A phenylalanine set in a loop, next to a pair of lysines and a leucine, is the most distinctive residue of this site on a DUF4314 domain-containing protein from Planctomycetaceae. The site also takes in strands that mix nonpolar and charged side chains, and a loop that begins with a glycine. The binder is a helical miniprotein of 89 residues. Every structure and outcome here is computed, and none comes from a measurement at the bench.

Target sequence, possibly one domain of the full protein: MAGKTLTKLTAGTKVRVKDGTPLPEFPDTDCGGWTGEIMEHIGKKSSPRYVLQWDDNTVAQFDEEYIAQCEEKKLFHLMACFEAEELEVAE

Starting binder sequence: SEALFEMYVEKIKDAMEVMIKAAKASGGEYTPAVQKAEEPLRPLIDGFKEEFDPDHAAIALRKLGPLFAEPSNKIVARSVFSFLSEDNQ

Predicted complex (target, then binder):
Amino acid sequence: MAGKTLTKLTAGTKVRVKDGTPLPEFPDTDCGGWTGEIMEHIGKKSSPRYVLQWDDNTVAQFDEEYIAQCEEKKLFHLMACFEAEELEVAE
Amino acid sequence: SEALFEMYVEKIKDAMEVMIKAAKASGGEYTPAVQKAEEPLRPLIDGFKEEFDPDHAAIALRKLGPLFAEPSNKIVARSVFSFLSEDNQ
Repeated sequence: MAGKTLTKLTAGTKVRVKDGTPLPEFPDTDCGGWTGEIMEHIGKKSSPRYVLQWDDNTVAQFDEEYIAQCEEKKLFHLMACFEAEELEVAE
Repeated sequence: SEALFEMYVEKIKDAMEVMIKAAKASGGEYTPAVQKAEEPLRPLIDGFKEEFDPDHAAIALRKLGPLFAEPSNKIVARSVFSFLSEDNQ
């Protein structure tokens, strides 16, 4: 139904990043198709940011350069954060 | 403001570690002792939210990610997520 309220992704929901979505902190990296599981949301209920943990299949695709870049910036490479519009529910 | 961001991340990390110690001493349960250890964390996160938007909060979480990934820290992680998601304005 058109005009429904914002989709709320609950903890444990499996998600996939929509195609063409740049990775936060690494905007030259397209993380479309990457999959993970919602940990929690932060921010306002009307405009939440979803914190997710990448699944094993996605982590297996990370190359050494990406992991090294995360470590250099002191960013945990197993987590990411996205807006609801950047995610879709995965099976 | 980048120096302020880093200061908040360090203060939140330190407060999380205190609460983690209390939770560990409580056998991983949310007891009154853990609740008391939690008290300093809320004003730190409220202050952080006054200065920084949710995109900065996401970066802070990624910097503190190893604390969140540790299964024994679930109670503390839940508190941080709860405080970051509250509408306090």

In the starting model, binder helix 3 places Pro66 and Ala69 against that phenylalanine, target Phe76. From the same helix, Asp55 forms a salt bridge with target Arg49, while Arg62 pairs with target Glu25 and hydrogen bonds to the backbone of target Phe76 and Met79. Binder helix 4 and the loop after it lie along the target from Met39 to Lys44. This design is the first reference, and each trial is compared with the reference current at the time.

Trial 1 makes the mutation P54D in binder helix 3, and it is computed to be favorable. The proline rests against target Gly43. The aspartate keeps that contact, reaches target Arg49 and forms a hydrogen bond to the backbone of target Lys44. A carboxylate can accept hydrogen bonds that a proline ring cannot, and its charge plausibly suits this basic part of the target. P54D is carried into the reference.

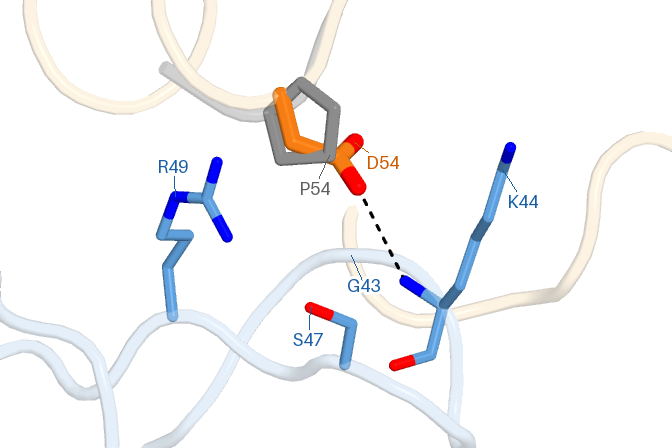
P54D with target Gly43, Lys44, Ser47 and Arg49, showing the old side chain in gray, the new one in orange and the target residues in blue. The close-ups each come from a single predicted structure, whose polar contacts are dashed; the text goes by what most predictions agree on, which may be fewer bonds.

Trial 2 introduces L61V, further along helix 3, and predicted affinity is higher. The leucine lies against target Ile42, whereas the valine meets target Val51. Binder Ile59 also loses its contact with target Glu25. Both side chains at position 61 are nonpolar, so the difference is probably one of shape: the shorter valine may let the helix settle more comfortably on the target's strands. L61V joins P54D in the reference.

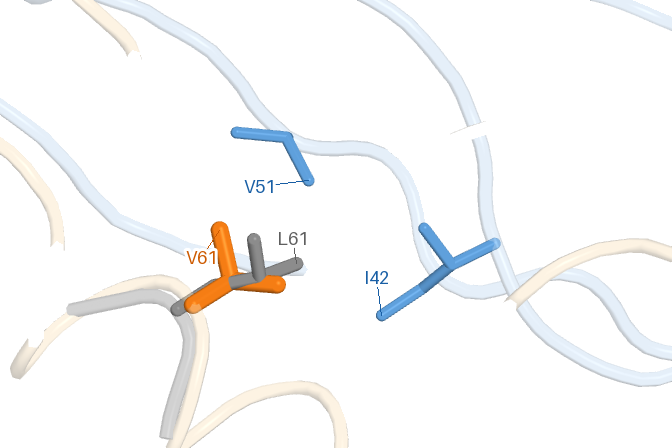
L61V beside target Ile42 and Val51.

Trial 3 places F81D in helix 4 and is predicted to be severely damaging. In the reference, the phenylalanine ring covers target Met39, Glu40, Ile42 and Val51. The aspartate still reaches Glu40 and Ile42, but it leaves Met39 and Val51 and brings a negative charge close to that of Glu40. Binder Leu84 loses its main-chain hydrogen bond with target Gly43, while binder Ser85 gains bonds to the backbone of target His41 and Gly43. Lost nonpolar coverage and charge repulsion are both likely costs, and the new bonds appear unable to offset them. The mutation is dropped.

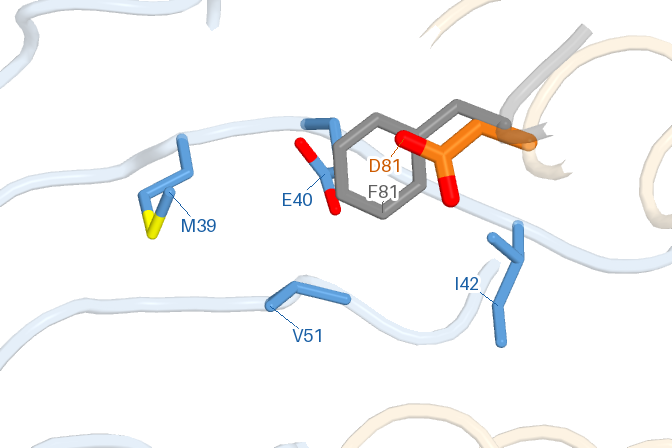
F81D among target Met39, Glu40, Ile42 and Val51.

Trial 4 combines K63Y in helix 3 with F81M in helix 4, and the predicted effect is negative. Binder Lys63 hydrogen bonds to the backbone of target Lys73; the tyrosine instead leans on target Lys74. Methionine at position 81 retains target Glu40, Ile42 and Val51 but misses Met39. Elsewhere, binder Phe68 gains contact with target Met79, binder Glu86 engages target Gly43 and Lys44, and binder Ser85 leaves target Ile42. A flexible methionine may cover the strands less well than a flat ring, but the loss cannot be assigned to either mutation alone. Neither is kept.

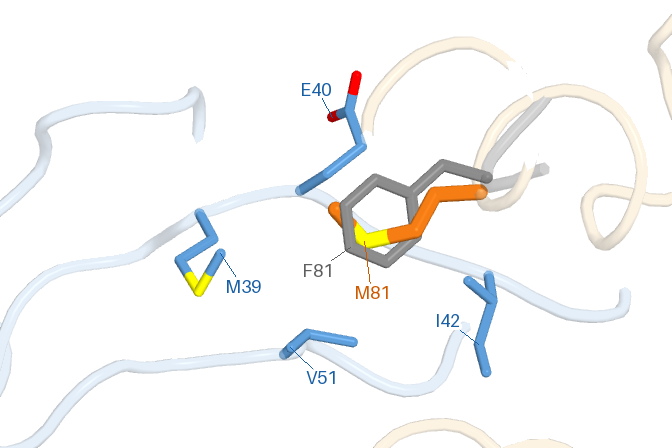
F81M with target Met39, Glu40, Ile42 and Val51.

Trial 5, F68E in helix 3, is computed to be strongly unfavorable. The phenylalanine only grazes target Met39 and Met79. The variant cannot be placed reliably on the target, so there are no new contacts to interpret. One possibility is that a carboxylate is costly beside these methionines; another is that the binder needs a nonpolar residue here to hold its own shape. Sparse contact does not necessarily leave a position free to vary. The reference keeps Phe68.

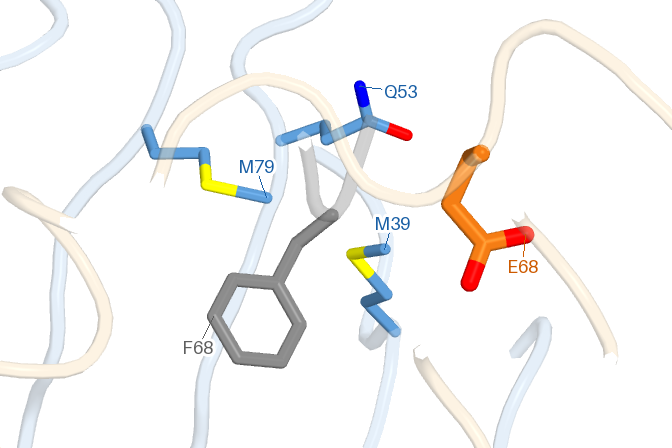
F68E, with the variant overlaid on the earlier design's pose, near target Met39, Gln53 and Met79.

Trial 6 makes P66A in helix 3, which is predicted to be tolerated. Proline and alanine both sit against target Phe76. A methyl group seems to offer the aromatic ring enough nonpolar surface, with no special need for proline's rigidity. With no clear gain, the reference is unchanged.

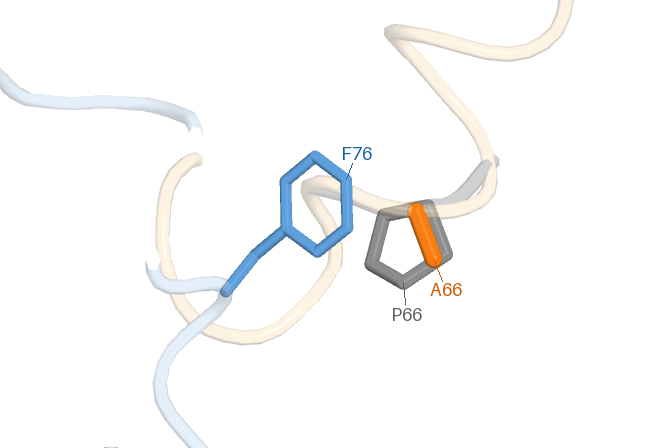
P66A next to target Phe76.

Trial 7 changes the next residue with L67I, and the predicted effect is neutral. Neither leucine nor isoleucine makes a persistent contact with the target. The exchange preserves size and nonpolar character, which probably leaves helix 3 much as it is. Neighboring binder Phe68 comes into fuller contact with target Met79, without a net benefit. Leu67 stays.

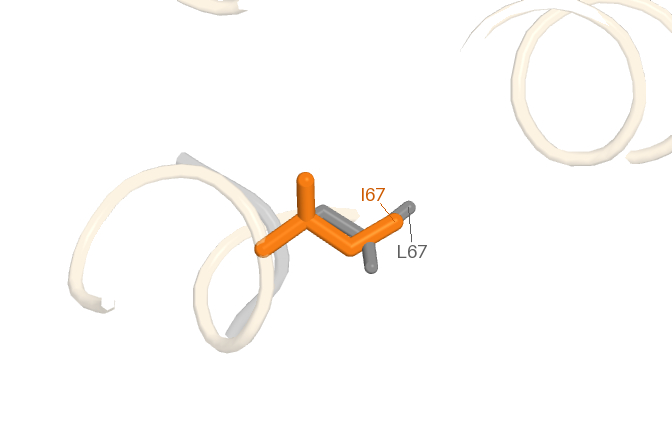
L67I, with no target residue near enough to be drawn.

Trial 8 puts S85Q in the loop after helix 4, and predicted affinity is about the same. The serine touches target His41 and Ile42. The longer glutamine stays against His41 and hydrogen bonds to target Glu40 and His41, including the latter's backbone. Meanwhile, binder Asp54 gives up its contacts with target Gly43 and Arg49 and its bond to target Lys44, and both it and binder Val61 now meet target Ile42. Gains in one place may be cancelled by losses in another. The mutation is not carried forward.

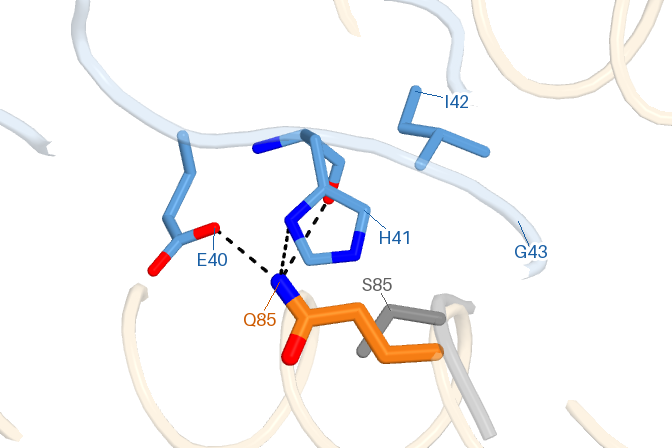
S85Q alongside target Glu40, His41, Ile42 and Gly43.

Trial 9, A57M in helix 3, is computed to be neutral. The alanine just brushes target Ile42, while the methionine extends over target Ile42 and Gly43. Binder Ser85 loses its own contact with Ile42, so the larger side chain may be redistributing coverage more than adding to it. The reference retains Ala57.

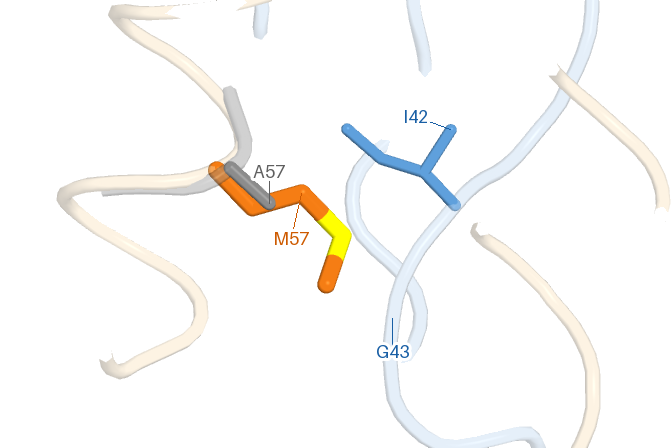
A57M with target Ile42 and Gly43.

Trial 10 introduces A23L in helix 1, and predicted affinity is essentially unchanged. Neither side chain has a lasting contact with the target. The added nonpolar bulk has no partner across the interface, and the binder appears to accommodate it. The reference stands.

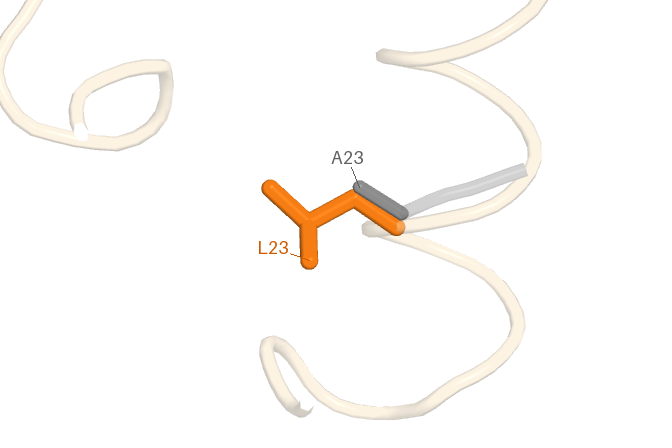
A23L, with no target residue within drawing distance.

Trial 11 pairs P66S in helix 3 with L84A in helix 4, and the predicted effect is strongly negative. Serine still meets target Phe76, as proline does. Binder Leu84 lies against target Ile42 and shares a main-chain hydrogen bond with target Gly43, but the alanine hardly reaches either. Binder Arg62 also loses a hydrogen bond to the backbone of target Phe76, and binder Ser85 leaves Ile42. A close approach of like charges, binder Asp55 and target Glu83, disappears without rescuing the variant. The leucine may hold the backbones in register by bracing against Ile42. Tolerance of P66A makes L84A the more tempting suspect, but serine is polar and neither mutation is tested alone. Both are discarded.

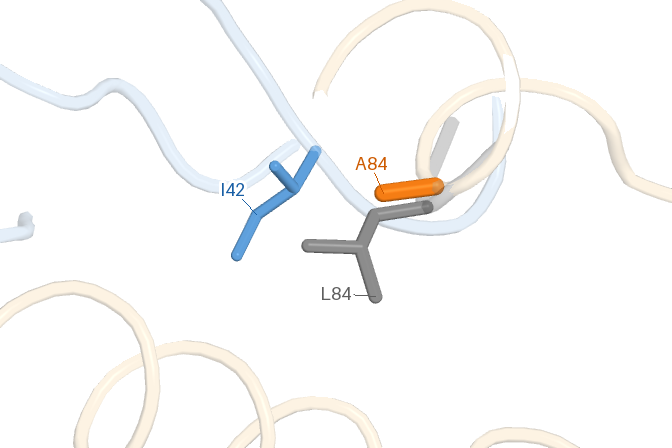
L84A beside target Ile42.

Trial 12 makes A58G in helix 3 and is predicted to be tolerated. The alanine's methyl group rests on target Cys81, whereas glycine has only marginal contact with target Ile42 and Cys81. Binder Ile59 regains contact with target Glu25. Glycine usually costs a helix some stability, yet any penalty here seems small or compensated. Ala58 remains in the reference.

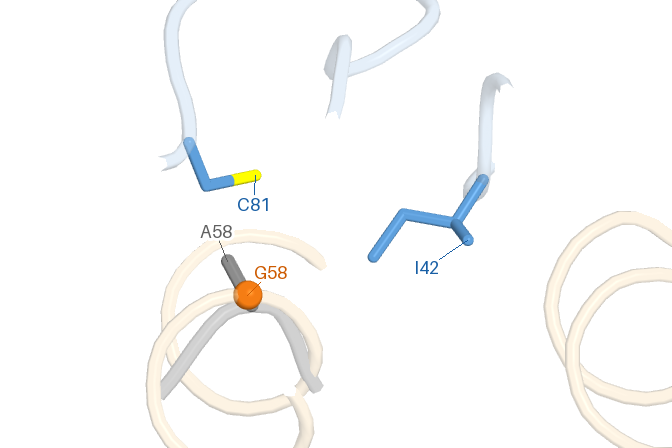
A58G near target Ile42 and Cys81.

Trial 13 brings A69S to helix 3, with a neutral predicted effect. Both residues touch target Phe76. Serine is only a little larger than alanine, which may explain why the contact survives, and its hydroxyl gains no hydrogen bond with the target. The mutation is not adopted.

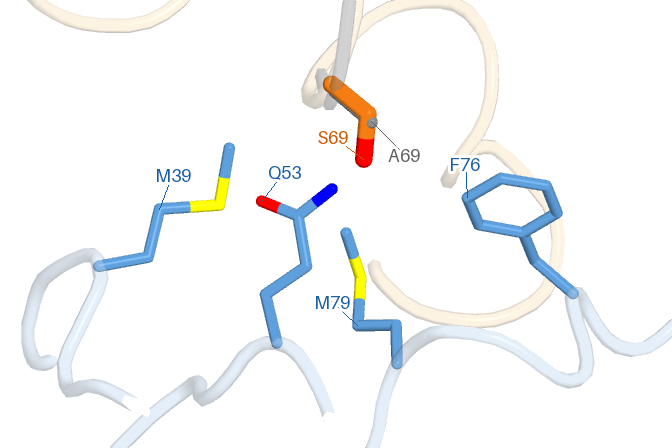
A69S with target Met39, Gln53, Phe76 and Met79.

Trial 14, I75Q in helix 4, leaves predicted affinity about where it is. Although this helix contributes to the interface, position 75 has no consistent target partner before or after. That probably explains why a switch from nonpolar to polar matters so little. The reference keeps Ile75.

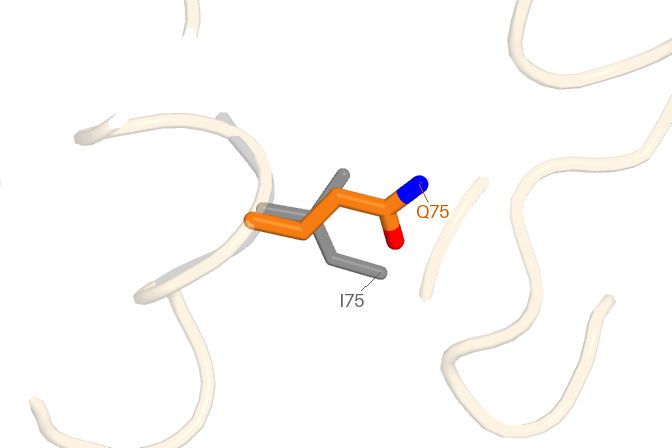
I75Q, with no target residue close enough to show.

Trial 15 reverses a charge in helix 3 with K63E, and it is computed to be neutral. The lysine's hydrogen bond to the backbone of target Lys73 gives way to a contact between the glutamate and target Lys74. Binder Arg62 loses its salt bridge with target Glu25 and its packing against target Met79. An acid near the target's lysines may compensate, or the lost interactions may contribute little; the contacts do not settle which. Lys63 is retained.

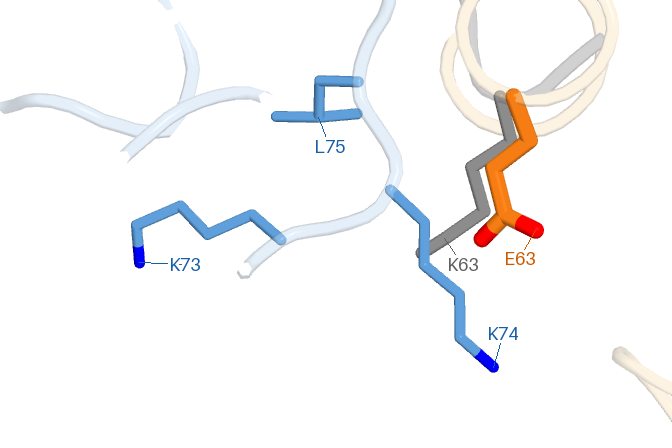
K63E beside target Lys73, Lys74 and Leu75.

Trial 16 combines F68L in helix 3 with E86D in the loop after helix 4, and the pair is predicted to be advantageous. Leucine, like phenylalanine, only skims target Met39 and Met79, and it keeps the position nonpolar. Binder Glu86 has no stable target contact, but the shorter aspartate settles against target Gly43 and Lys44, with a main-chain hydrogen bond to Gly43. Binder Asp87 now touches and hydrogen bonds to target His41, and binder Val61 reaches target Cys81. Binder Asp55 no longer sits close to the like charge of target Glu83, while binder Phe81 and Ser85 lose contact with target Ile42. A better seated loop is a plausible explanation, but the contribution of each mutation is unresolved. Both enter the reference, alongside P54D and L61V.

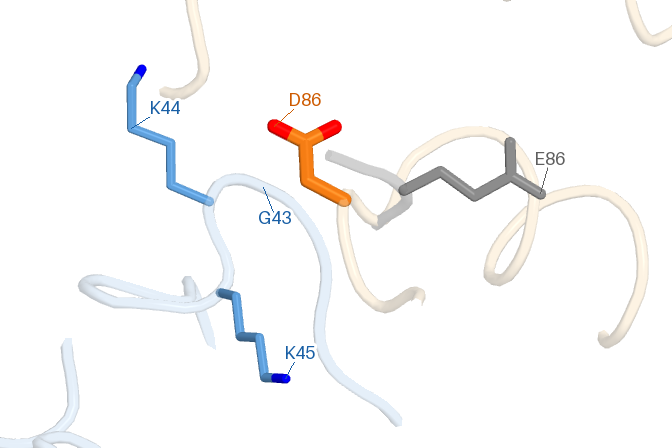
E86D with target Gly43, Lys44 and Lys45.

Trial 17 makes D55E and P66L, both in helix 3, and predicted affinity is lower. Binder Asp55 forms a salt bridge with target Arg49, which the glutamate scarcely contacts despite carrying the same charge. Leucine takes over the proline's contact with target Phe76. Binder Asp54 also loses contact with Arg49, while binder Phe81 regains target Ile42. The extra methylene may spoil the geometry around the arginine, although the added bulk at position 66 could also contribute. The pair is set aside.

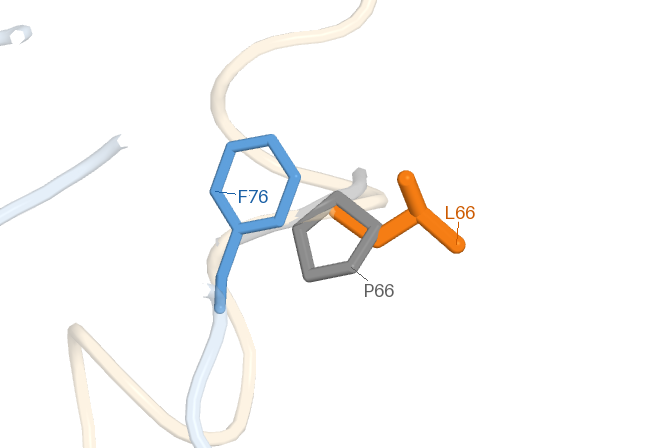
P66L against target Phe76.

Trial 18 introduces P66W in helix 3 and D87W in the terminal loop, a combination computed to be unfavorable. Binder Trp66 keeps the contact with target Phe76 and extends to target Lys74. In the reference, binder Asp87 forms a salt bridge with target Lys8 and a hydrogen bond with target His41; the tryptophan gives these up and lies against target Gly43 and Lys44. Binder Asp54 exchanges its earlier contacts, including the bond to the Lys44 backbone, for a salt bridge with target Arg49. The large rings appear not to repay the lost polar interactions, though the cost of each mutation is not isolated. The reference is unchanged.

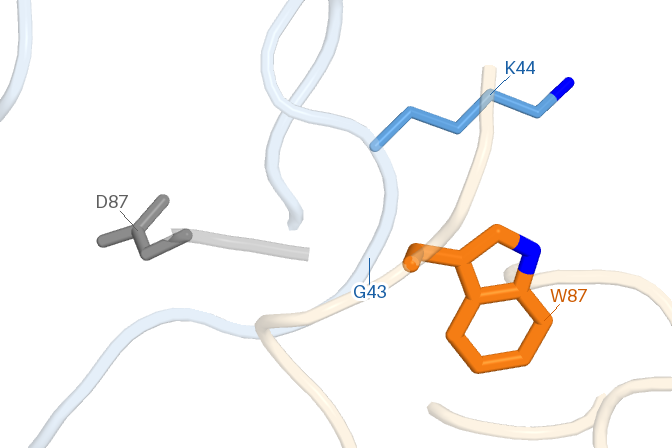
D87W, with the old binder overlaid on the new pose, beside target Gly43 and Lys44.

Trial 19 places E51I in helix 2, and it is predicted to be tolerated. Neither residue holds a contact with the target, so removing the charge presumably costs the interface nothing, and the new nonpolar surface has nothing there to cover. Glu51 stays.

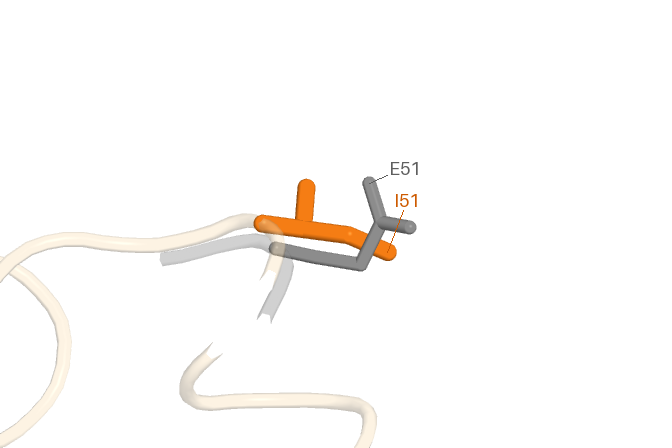
E51I, with no target residue near enough to appear.

The best design overall is the variant from trial 16, which carries P54D, L61V, F68L and E86D. Its predicted affinity is far higher than that of the start, and its interface is modelled with confidence.

Final binder sequence: SEALFEMYVEKIKDAMEVMIKAAKASGGEYTPAVQKAEEPLRPLIDGFKEEFDDDHAAIAVRKLGPLLAEPSNKIVARSVFSFLSDDNQ

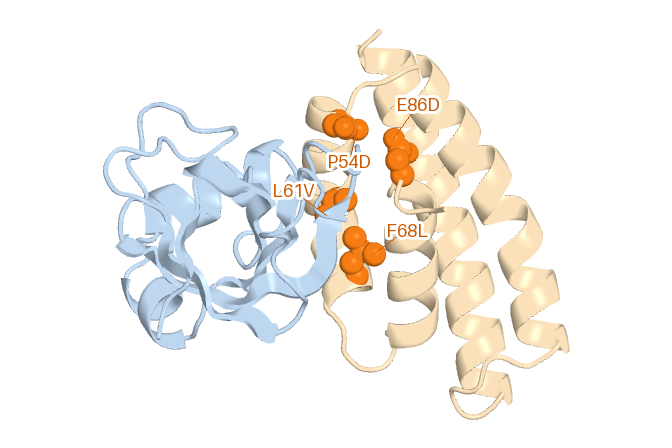
The whole final complex, with the target in pale blue, the binder in pale orange and the side chains that differ from the start as orange spheres.

The predictions favor a binder that covers the target's strands with well-fitted nonpolar side chains. That means phenylalanine at binder position 81 over target Met39, Glu40 and Val51, valine in preference to leucine at 61, and probably leucine at 84 against target Ile42. Binder position 68 appears to need a nonpolar residue such as leucine or phenylalanine, despite its light contact. Against target Phe76, small side chains suffice: proline or alanine at binder position 66, and alanine or serine at 69. Binder Arg62 links target Glu25, Tyr66 and the backbone around Phe76, though it is never mutated and its salt bridge is lost in one neutral variant.

Around the target's basic residues and the Gly43 loop, the predictions favor short acidic side chains. Binder Asp54 and Asp55 meet target Arg49, binder Asp86 joins Leu84 in main-chain bonding to target Gly43, and binder Asp87 pairs with target Lys8 and His41. The clearest things to avoid are acids at binder positions 68 and 81. Paired mutations also counsel caution about shortening binder Leu84, lengthening Asp55, replacing Asp87 with a large ring or adding bulk at position 66. The mutations tried away from the interface bring no predicted gain, and neither do those at binder positions 57 and 85, where new contacts come at the expense of existing ones.